# Mutating a nanobody against sorting nexin-17

Target, sorting nexin-17: MRSLLQAVSDIERGWVQVNKEQLRQLKSLQEKVSKKEFIQLAQTLKYYGYLKFEPCITDFPEKGCQVIVSAGNNELNFQVKLPSEQMKEGSFKVTRMRCWRVTSSVPFSNGSGSPNKSEARLELAFEYLMSKDRLQWITISSPQAIMMSICLQSMVDELMVKKSGGSIKKVRDGRARGST

Starting nanobody: QVQLVESGGGLVQAGGSLRLSCAASGRTFGLRVMGWFRQAPGKEREIVGAIRWTTDSTYYADSVRGRVTISRDYAQNTVYLQMNSLKPEDTAVYYCAATGLFLIGPDDIPSGMEYWGQGTQVTVSS

The site centres on a target strand, R98 to R101, near a helix bearing Q153, V156, D157 and M160. Initially the nanobody's CDR3 loop lies along the strand, pairing its backbone with those of the target's R98 and W100.

Structures and outcomes here are computed, with a predicted interface score standing in for any experiment. Each round mutates the template, the best nanobody so far. Numbering is sequential along each chain, not an antibody scheme.

## F102→N and D108→N

In CDR3, F102 packs against the target's W100 and pairs with its backbone, while D108 forms a salt bridge with the target's R98. What happens when both become asparagine?

The modelled interface improves, giving a new template with a shifted pose. N102 keeps the pairing and packing and adds a hydrogen bond to W100's backbone; N108 bonds to R98's backbone. Amides probably suit this strand's exposed backbone groups.

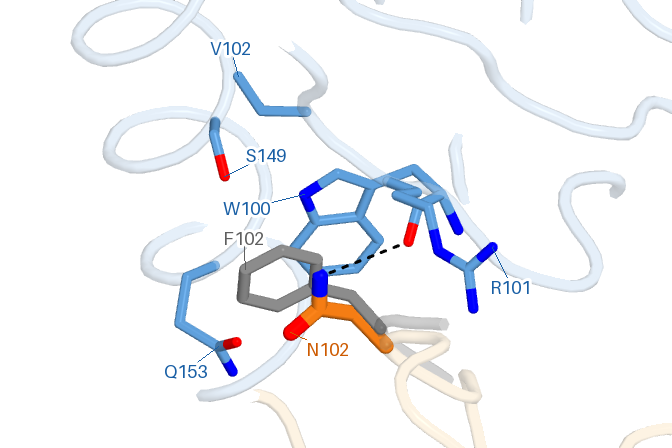
F102→N near target W100, R101 and Q153, with the old side chain gray, the new one orange and target residues blue. Throughout, dashed lines are the polar contacts of just the one model drawn; only those that persist from model to model count as bonds in the text.

## L101→G and N102→H

The nanobody's L101 rests on target C99 and R101, and N102 bonds to target W100. Can glycine and histidine stand in?

The variant is predicted to bind far worse and is discarded. The model cannot place it confidently. Glycine may cost both packing and loop rigidity, though histidine could contribute.

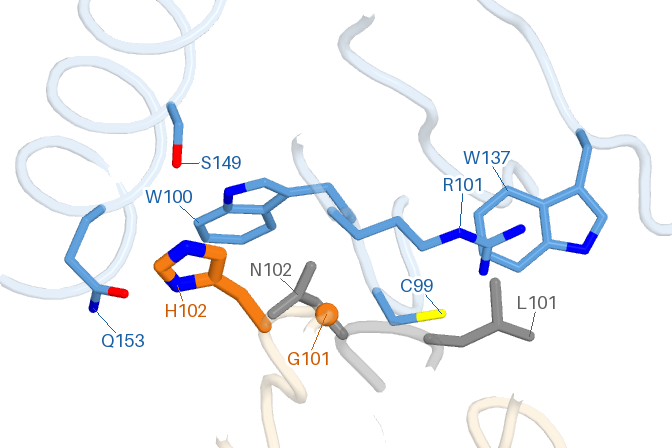
L101→G and N102→H beside target C99, W100 and R101.

## R32→P, R52→Y and D56→G

R32 in CDR1, and R52 and D56 in CDR2, have no stable contact with the target. Does replacing them matter?

The mutations are predicted to strengthen binding, and all carry forward. The pose shifts, but none of the new residues touches the target consistently, so contacts leave the gain unexplained.

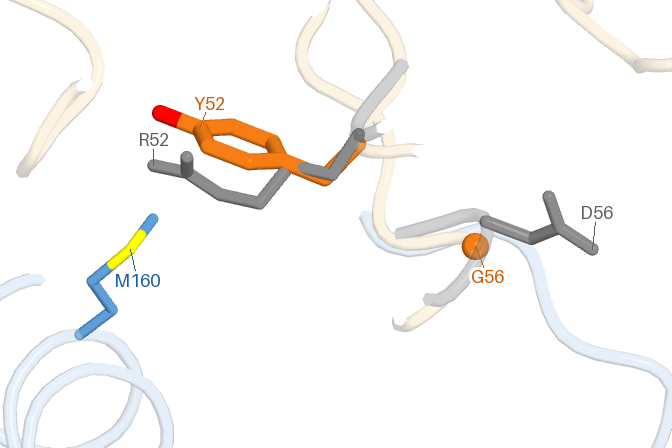
R52→Y and D56→G near target M160, with the designs superposed.

## I104→V, P106→L and N108→R

In CDR3, I104 pairs with the backbone of target R98 and packs against M97 through W100 and V156. P106 has no regular partner, and N108 lies against R98. How does this trio fare?

It is inferior by the score, so the template stays. In a shifted pose, V104 loses only C99 and L106 grazes target M160. R108 brings positive charge close to R98, making repulsion a plausible cause.

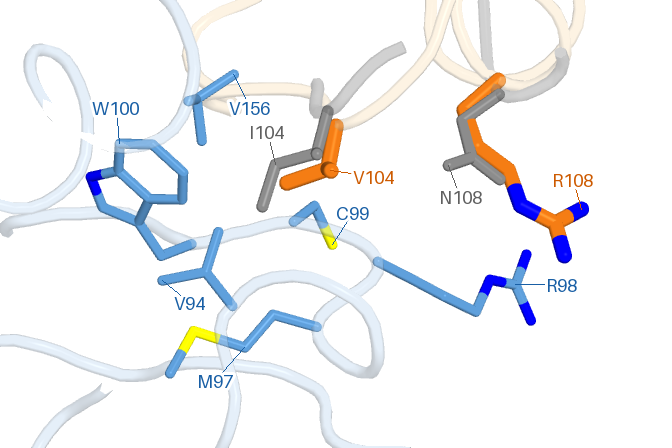
I104→V and N108→R by target M97, R98, W100 and V156.

## Y52→W and N102→V

The nanobody's Y52 has no settled contact, while N102 hydrogen-bonds to target W100. What do a larger ring and a branched hydrocarbon do?

The modelled interface deteriorates sharply, leaving no reliable pose, and the pair is dropped. Valine cannot make asparagine's side-chain hydrogen bond and tryptophan may crowd the site; either could be responsible.

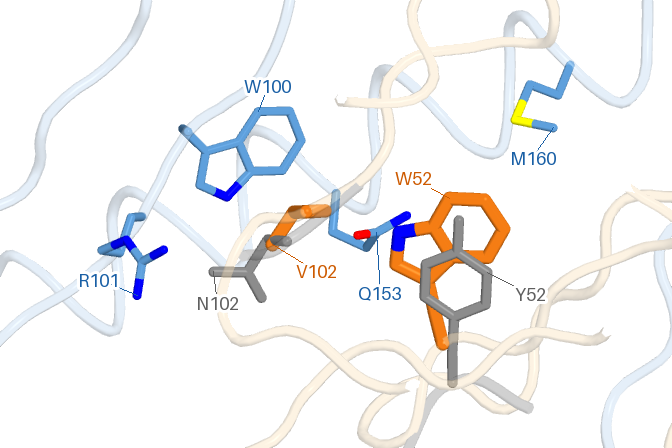
Y52→W and N102→V near target W100, Q153 and M160.

## S111→L

S111 in CDR3 hydrogen-bonds to target R98. Can leucine take its place?

This mutation alone is predicted to weaken binding greatly and is rejected. No confident placement emerges, suggesting that the position tolerates a bulky nonpolar side chain poorly.

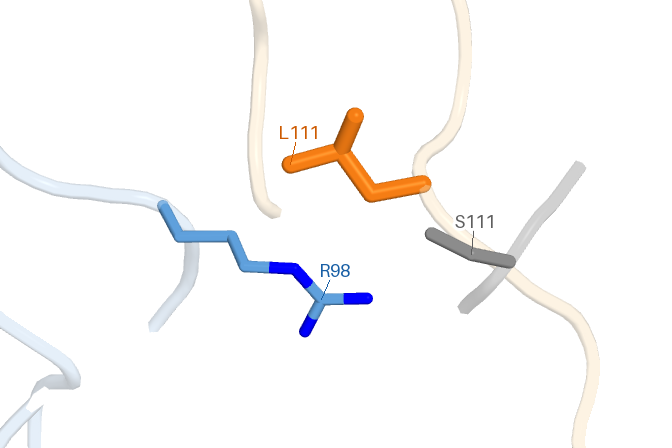
S111→L near target R98, with the designs superposed.

## I104→V and P110→A

The nanobody's I104 still lies against the target strand and V156, while P110 has no lasting contact. What follows from valine paired with alanine?

The pair is superior by the score and joins the template. V104 keeps its backbone pairing and all its packing except C99. As the pose shifts, the nanobody's P106 settles on target M160 and its E114 loses a salt bridge to target R101. A110 has no steady partner but may let the loop reseat.

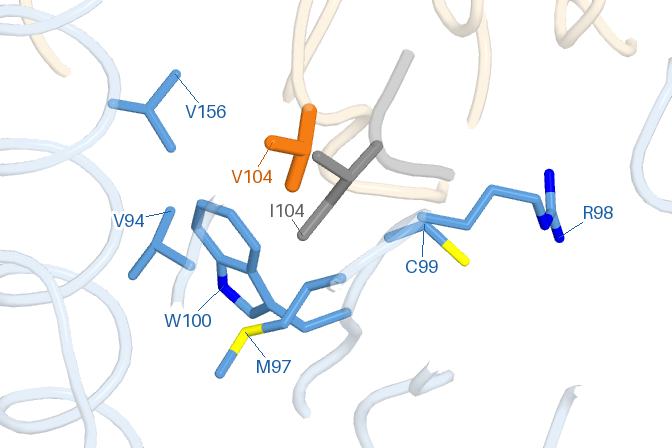
I104→V among target M97, R98, C99, W100 and V156.

## G100→E

The nanobody's G100, in CDR3, only brushes target R101. What does an acidic side chain bring?

The design is predicted to bind better, and E100 is kept. The pose shifts, yet no persistent salt bridge or other contact appears. General attraction to the basic strand or a stiffer loop might explain it; the contacts do not.

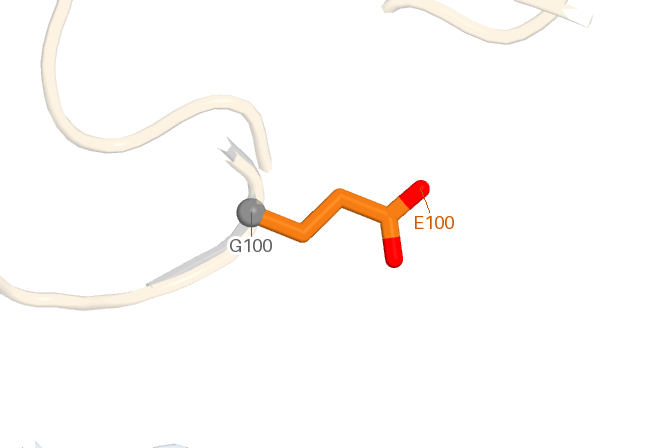
G100→E with the designs superposed and no target residue close enough to draw.

## Y59→D

Y59 in CDR2 now packs against M160 on the target helix. Will aspartate serve there?

The variant is far inferior by the score and is set aside. In a shifted pose, D59 touches target M160 and I168, while the nanobody's Y52 loses its own contact with M160. A small charged group probably covers methionine less well than an aromatic ring.

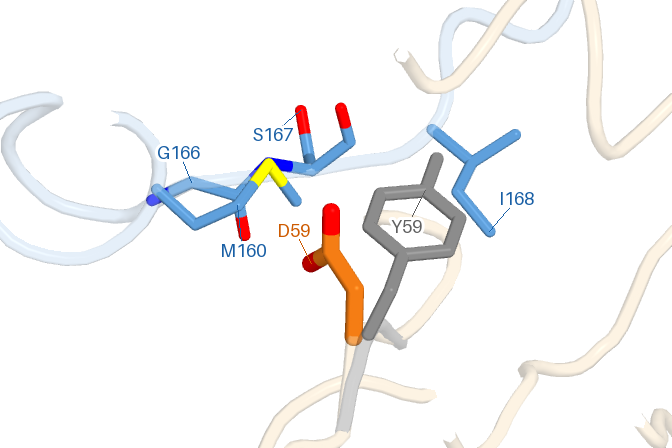
Y59→D near target M160 and I168, with the designs superposed.

## T55→S and N102→Q

T55 in CDR2 packs against and hydrogen-bonds to target D157; N102 bonds to target W100. Are their close chemical relatives interchangeable with them?

Predicted binding weakens substantially, and the template stands. S55 lets go of D157, Q102 keeps the backbone pairing but loses the extra hydrogen bond, and the shifted pose separates the nanobody's Y52 from target V156. Exact side-chain shape may matter at either position.

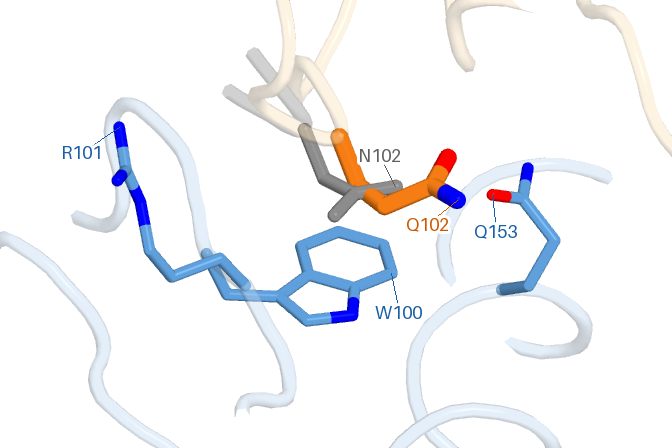
N102→Q beside target W100, R101 and Q153.

## W53→L, L101→V and P106→L

W53 in CDR2 has no steady partner. In CDR3, L101 covers target C99 and R101, and P106 rests on target M160. What is the combined effect?

The modelled interface deteriorates, so none is kept. The pose moves, L53 stays unengaged and V101 retains both partners, but L106 only skims M160. Losing proline's packing or rigidity is one possible cause.

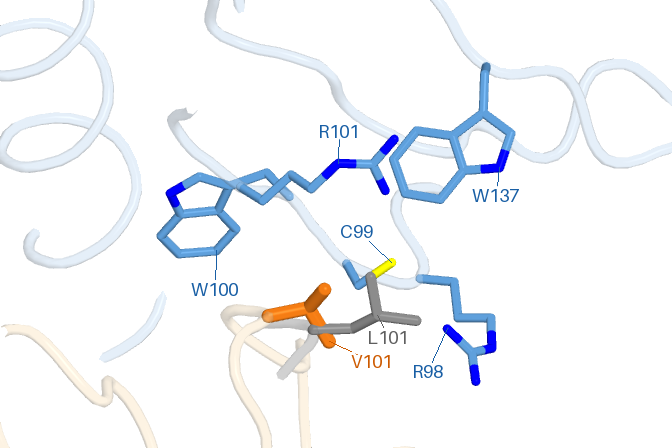
L101→V near target C99, R101 and W137.

## W53→L, T99→S and S111→T

The nanobody's W53, T99 and S111 all lack stable target contacts in the current template. How does this set compare?

It is superior by the score and becomes the template. The new residues also lack such contacts, so the reason is unclear. Position 111 does accept threonine, which, unlike leucine, is small and polar.

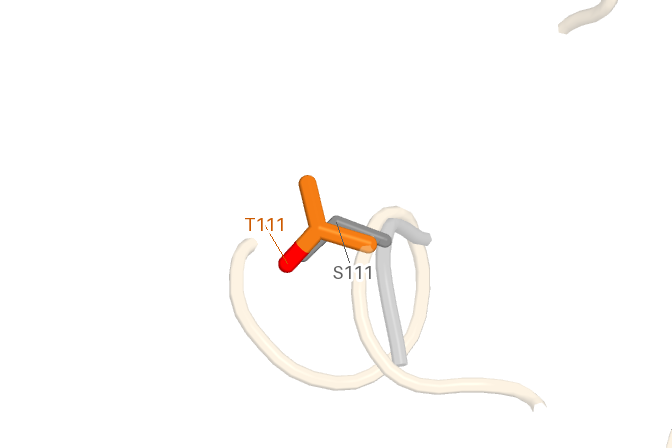
S111→T, with no target residue close enough to draw.

## L101→H and P106→T

The nanobody's L101 packs against target C99 and R101, and P106 now touches target M160 and K163. What happens with more polar residues?

The design is predicted to bind much worse and is not retained. H101 keeps both partners, but T106 hardly reaches M160. The pose shifts, and CDR2 loses the Y52 contact with target Q153 and the S57 hydrogen bond to target D157. Disturbing CDR3 seems to unsettle its neighbour.

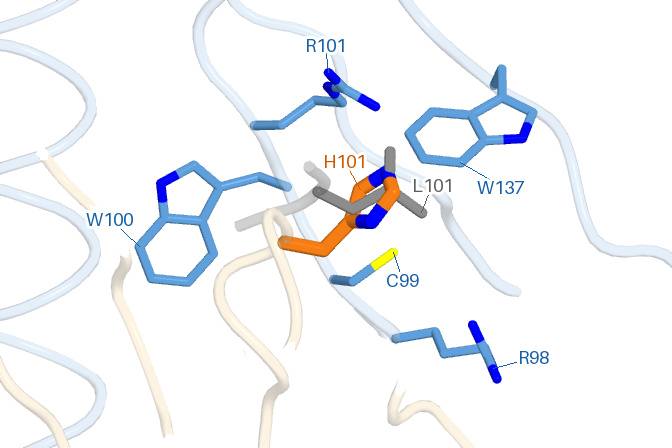
L101→H near target C99, R101 and W137.

## Y52→R, L101→F and N102→H

The nanobody's Y52 now covers target Q153, V156 and M160, while L101 and N102 hold the target strand. What comes of changing all three?

The score is essentially level, and the template remains. R52 gives up V156 and M160 but forms a salt bridge with target D157. F101 adds target W100 and W137, while H102 keeps the backbone pairing and, like the nanobody's T54, bonds to Q153. In the shifted pose, nanobody T55 and P106 lose packing on D157 and K163 respectively, so gains and losses may cancel.

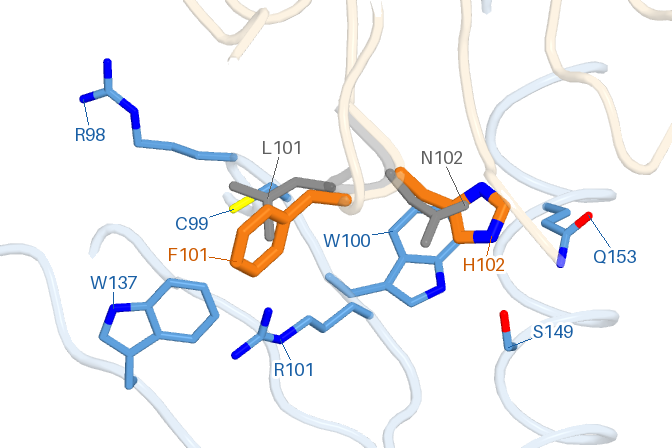
L101→F and N102→H near target W100, W137 and Q153.

## S57→G, L101→I and V104→T

S57 in CDR2 hydrogen-bonds to target D157. The nanobody's L101 packs against target C99 and R101, and V104 against M97, R98, W100 and V156. Where do these mutations lead?

The modelled interface deteriorates markedly, and they are discarded. I101 gains target W100 and W137, and T104 adds hydrogen bonds to the M97 and R98 backbone, but G57 loses D157. That loss, or a hydroxyl in largely nonpolar surroundings, may outweigh the additions.

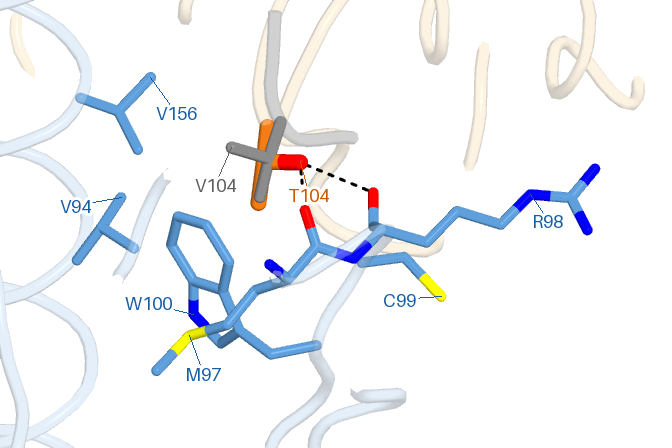
V104→T among target M97, R98, W100 and V156.

## Y59→R, L103→E and G105→L

The nanobody's Y59 lies on target M160. In CDR3, L103 lightly touches target R98 and C99, and G105 grazes V156 and M160. Can the site take two charges and extra bulk?

Binding is predicted to be far weaker, and the template is unchanged. With no dependable pose, the cause is uncertain: M160 loses an aromatic partner, and leucine may not fit where glycine sat.

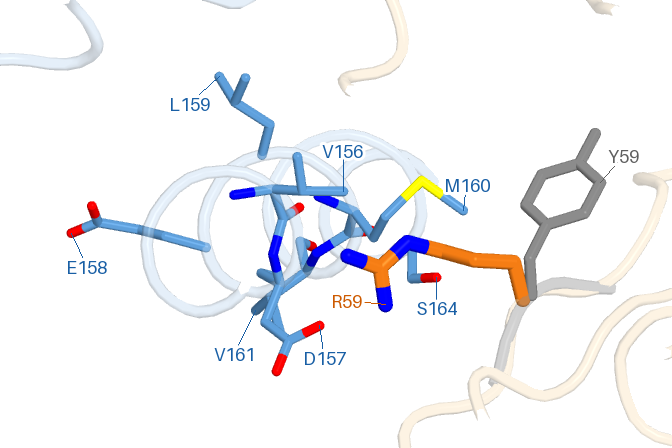
Y59→R near target D157, M160 and S164, with the designs superposed.

## Y52→F and S57→K

The nanobody's Y52 packs against target Q153, V156 and M160, and S57 bonds to D157. What if both lose their hydroxyls?

The variant is much inferior by the score and is dropped. F52 loses V156, and K57 touches D157 with neither a hydrogen bond nor a salt bridge. In the shifted pose, nanobody R65 bonds to target G166's backbone while P106 leaves K163. Opposite charge apparently need not replace a well-placed hydroxyl.

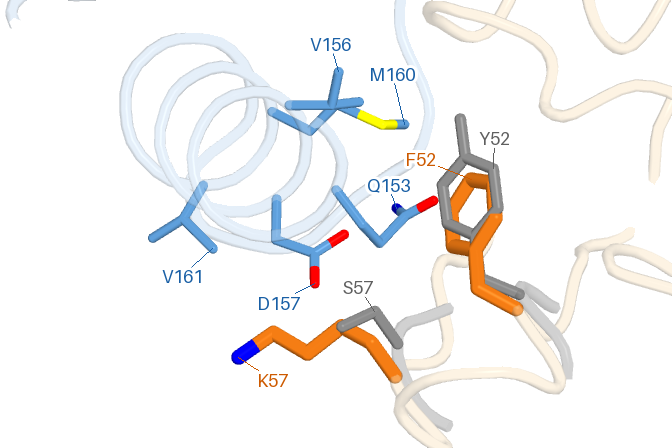
Y52→F and S57→K near target Q153, V156, D157 and M160.

## What the predictions favor

The best design is the template left by W53→L, T99→S and S111→T. It has a confidently modelled interface and is predicted to bind far better than the start.

Final nanobody: QVQLVESGGGLVQAGGSLRLSCAASGRTFGLPVMGWFRQAPGKEREIVGAIYLTTGSTYYADSVRGRVTISRDYAQNTVYLQMNSLKPEDTAVYYCAASELNLVGPDNIATGMEYWGQGTQVTVSS

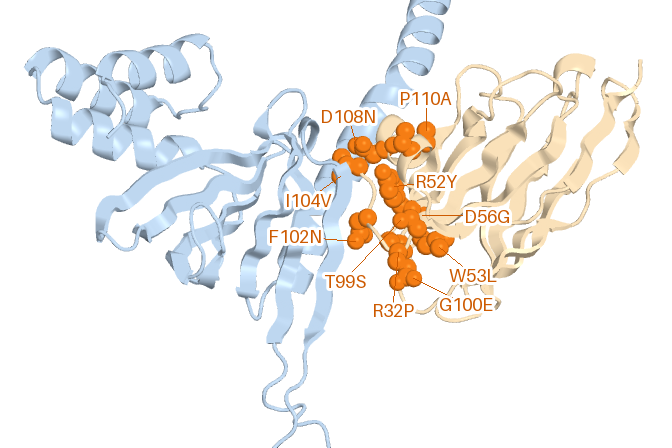
The final complex, with the target pale blue, the nanobody pale orange and side chains that differ from the start as orange spheres.

Along the target strand, the predictions favor CDR3 backbone pairing with R98 and W100. The nanobody supports it with nonpolar L101 on C99 and R101, compact V104 between the strand and V156, an amide at 102 bonding to W100's backbone, and neutral N108 beside R98.

On the target helix, they favor nanobody tyrosines at 52 and 59 and proline at 106 around M160, with the hydroxyls of T55 and S57 serving D157.

They disfavor aspartate at nanobody position 59 and leucine at 111, both tested alone. Evidence from combined mutations is less certain, but argues against positive charge beside target R98, shrinking nanobody L101, replacing P106 or giving up the hydrogen bonds to target D157.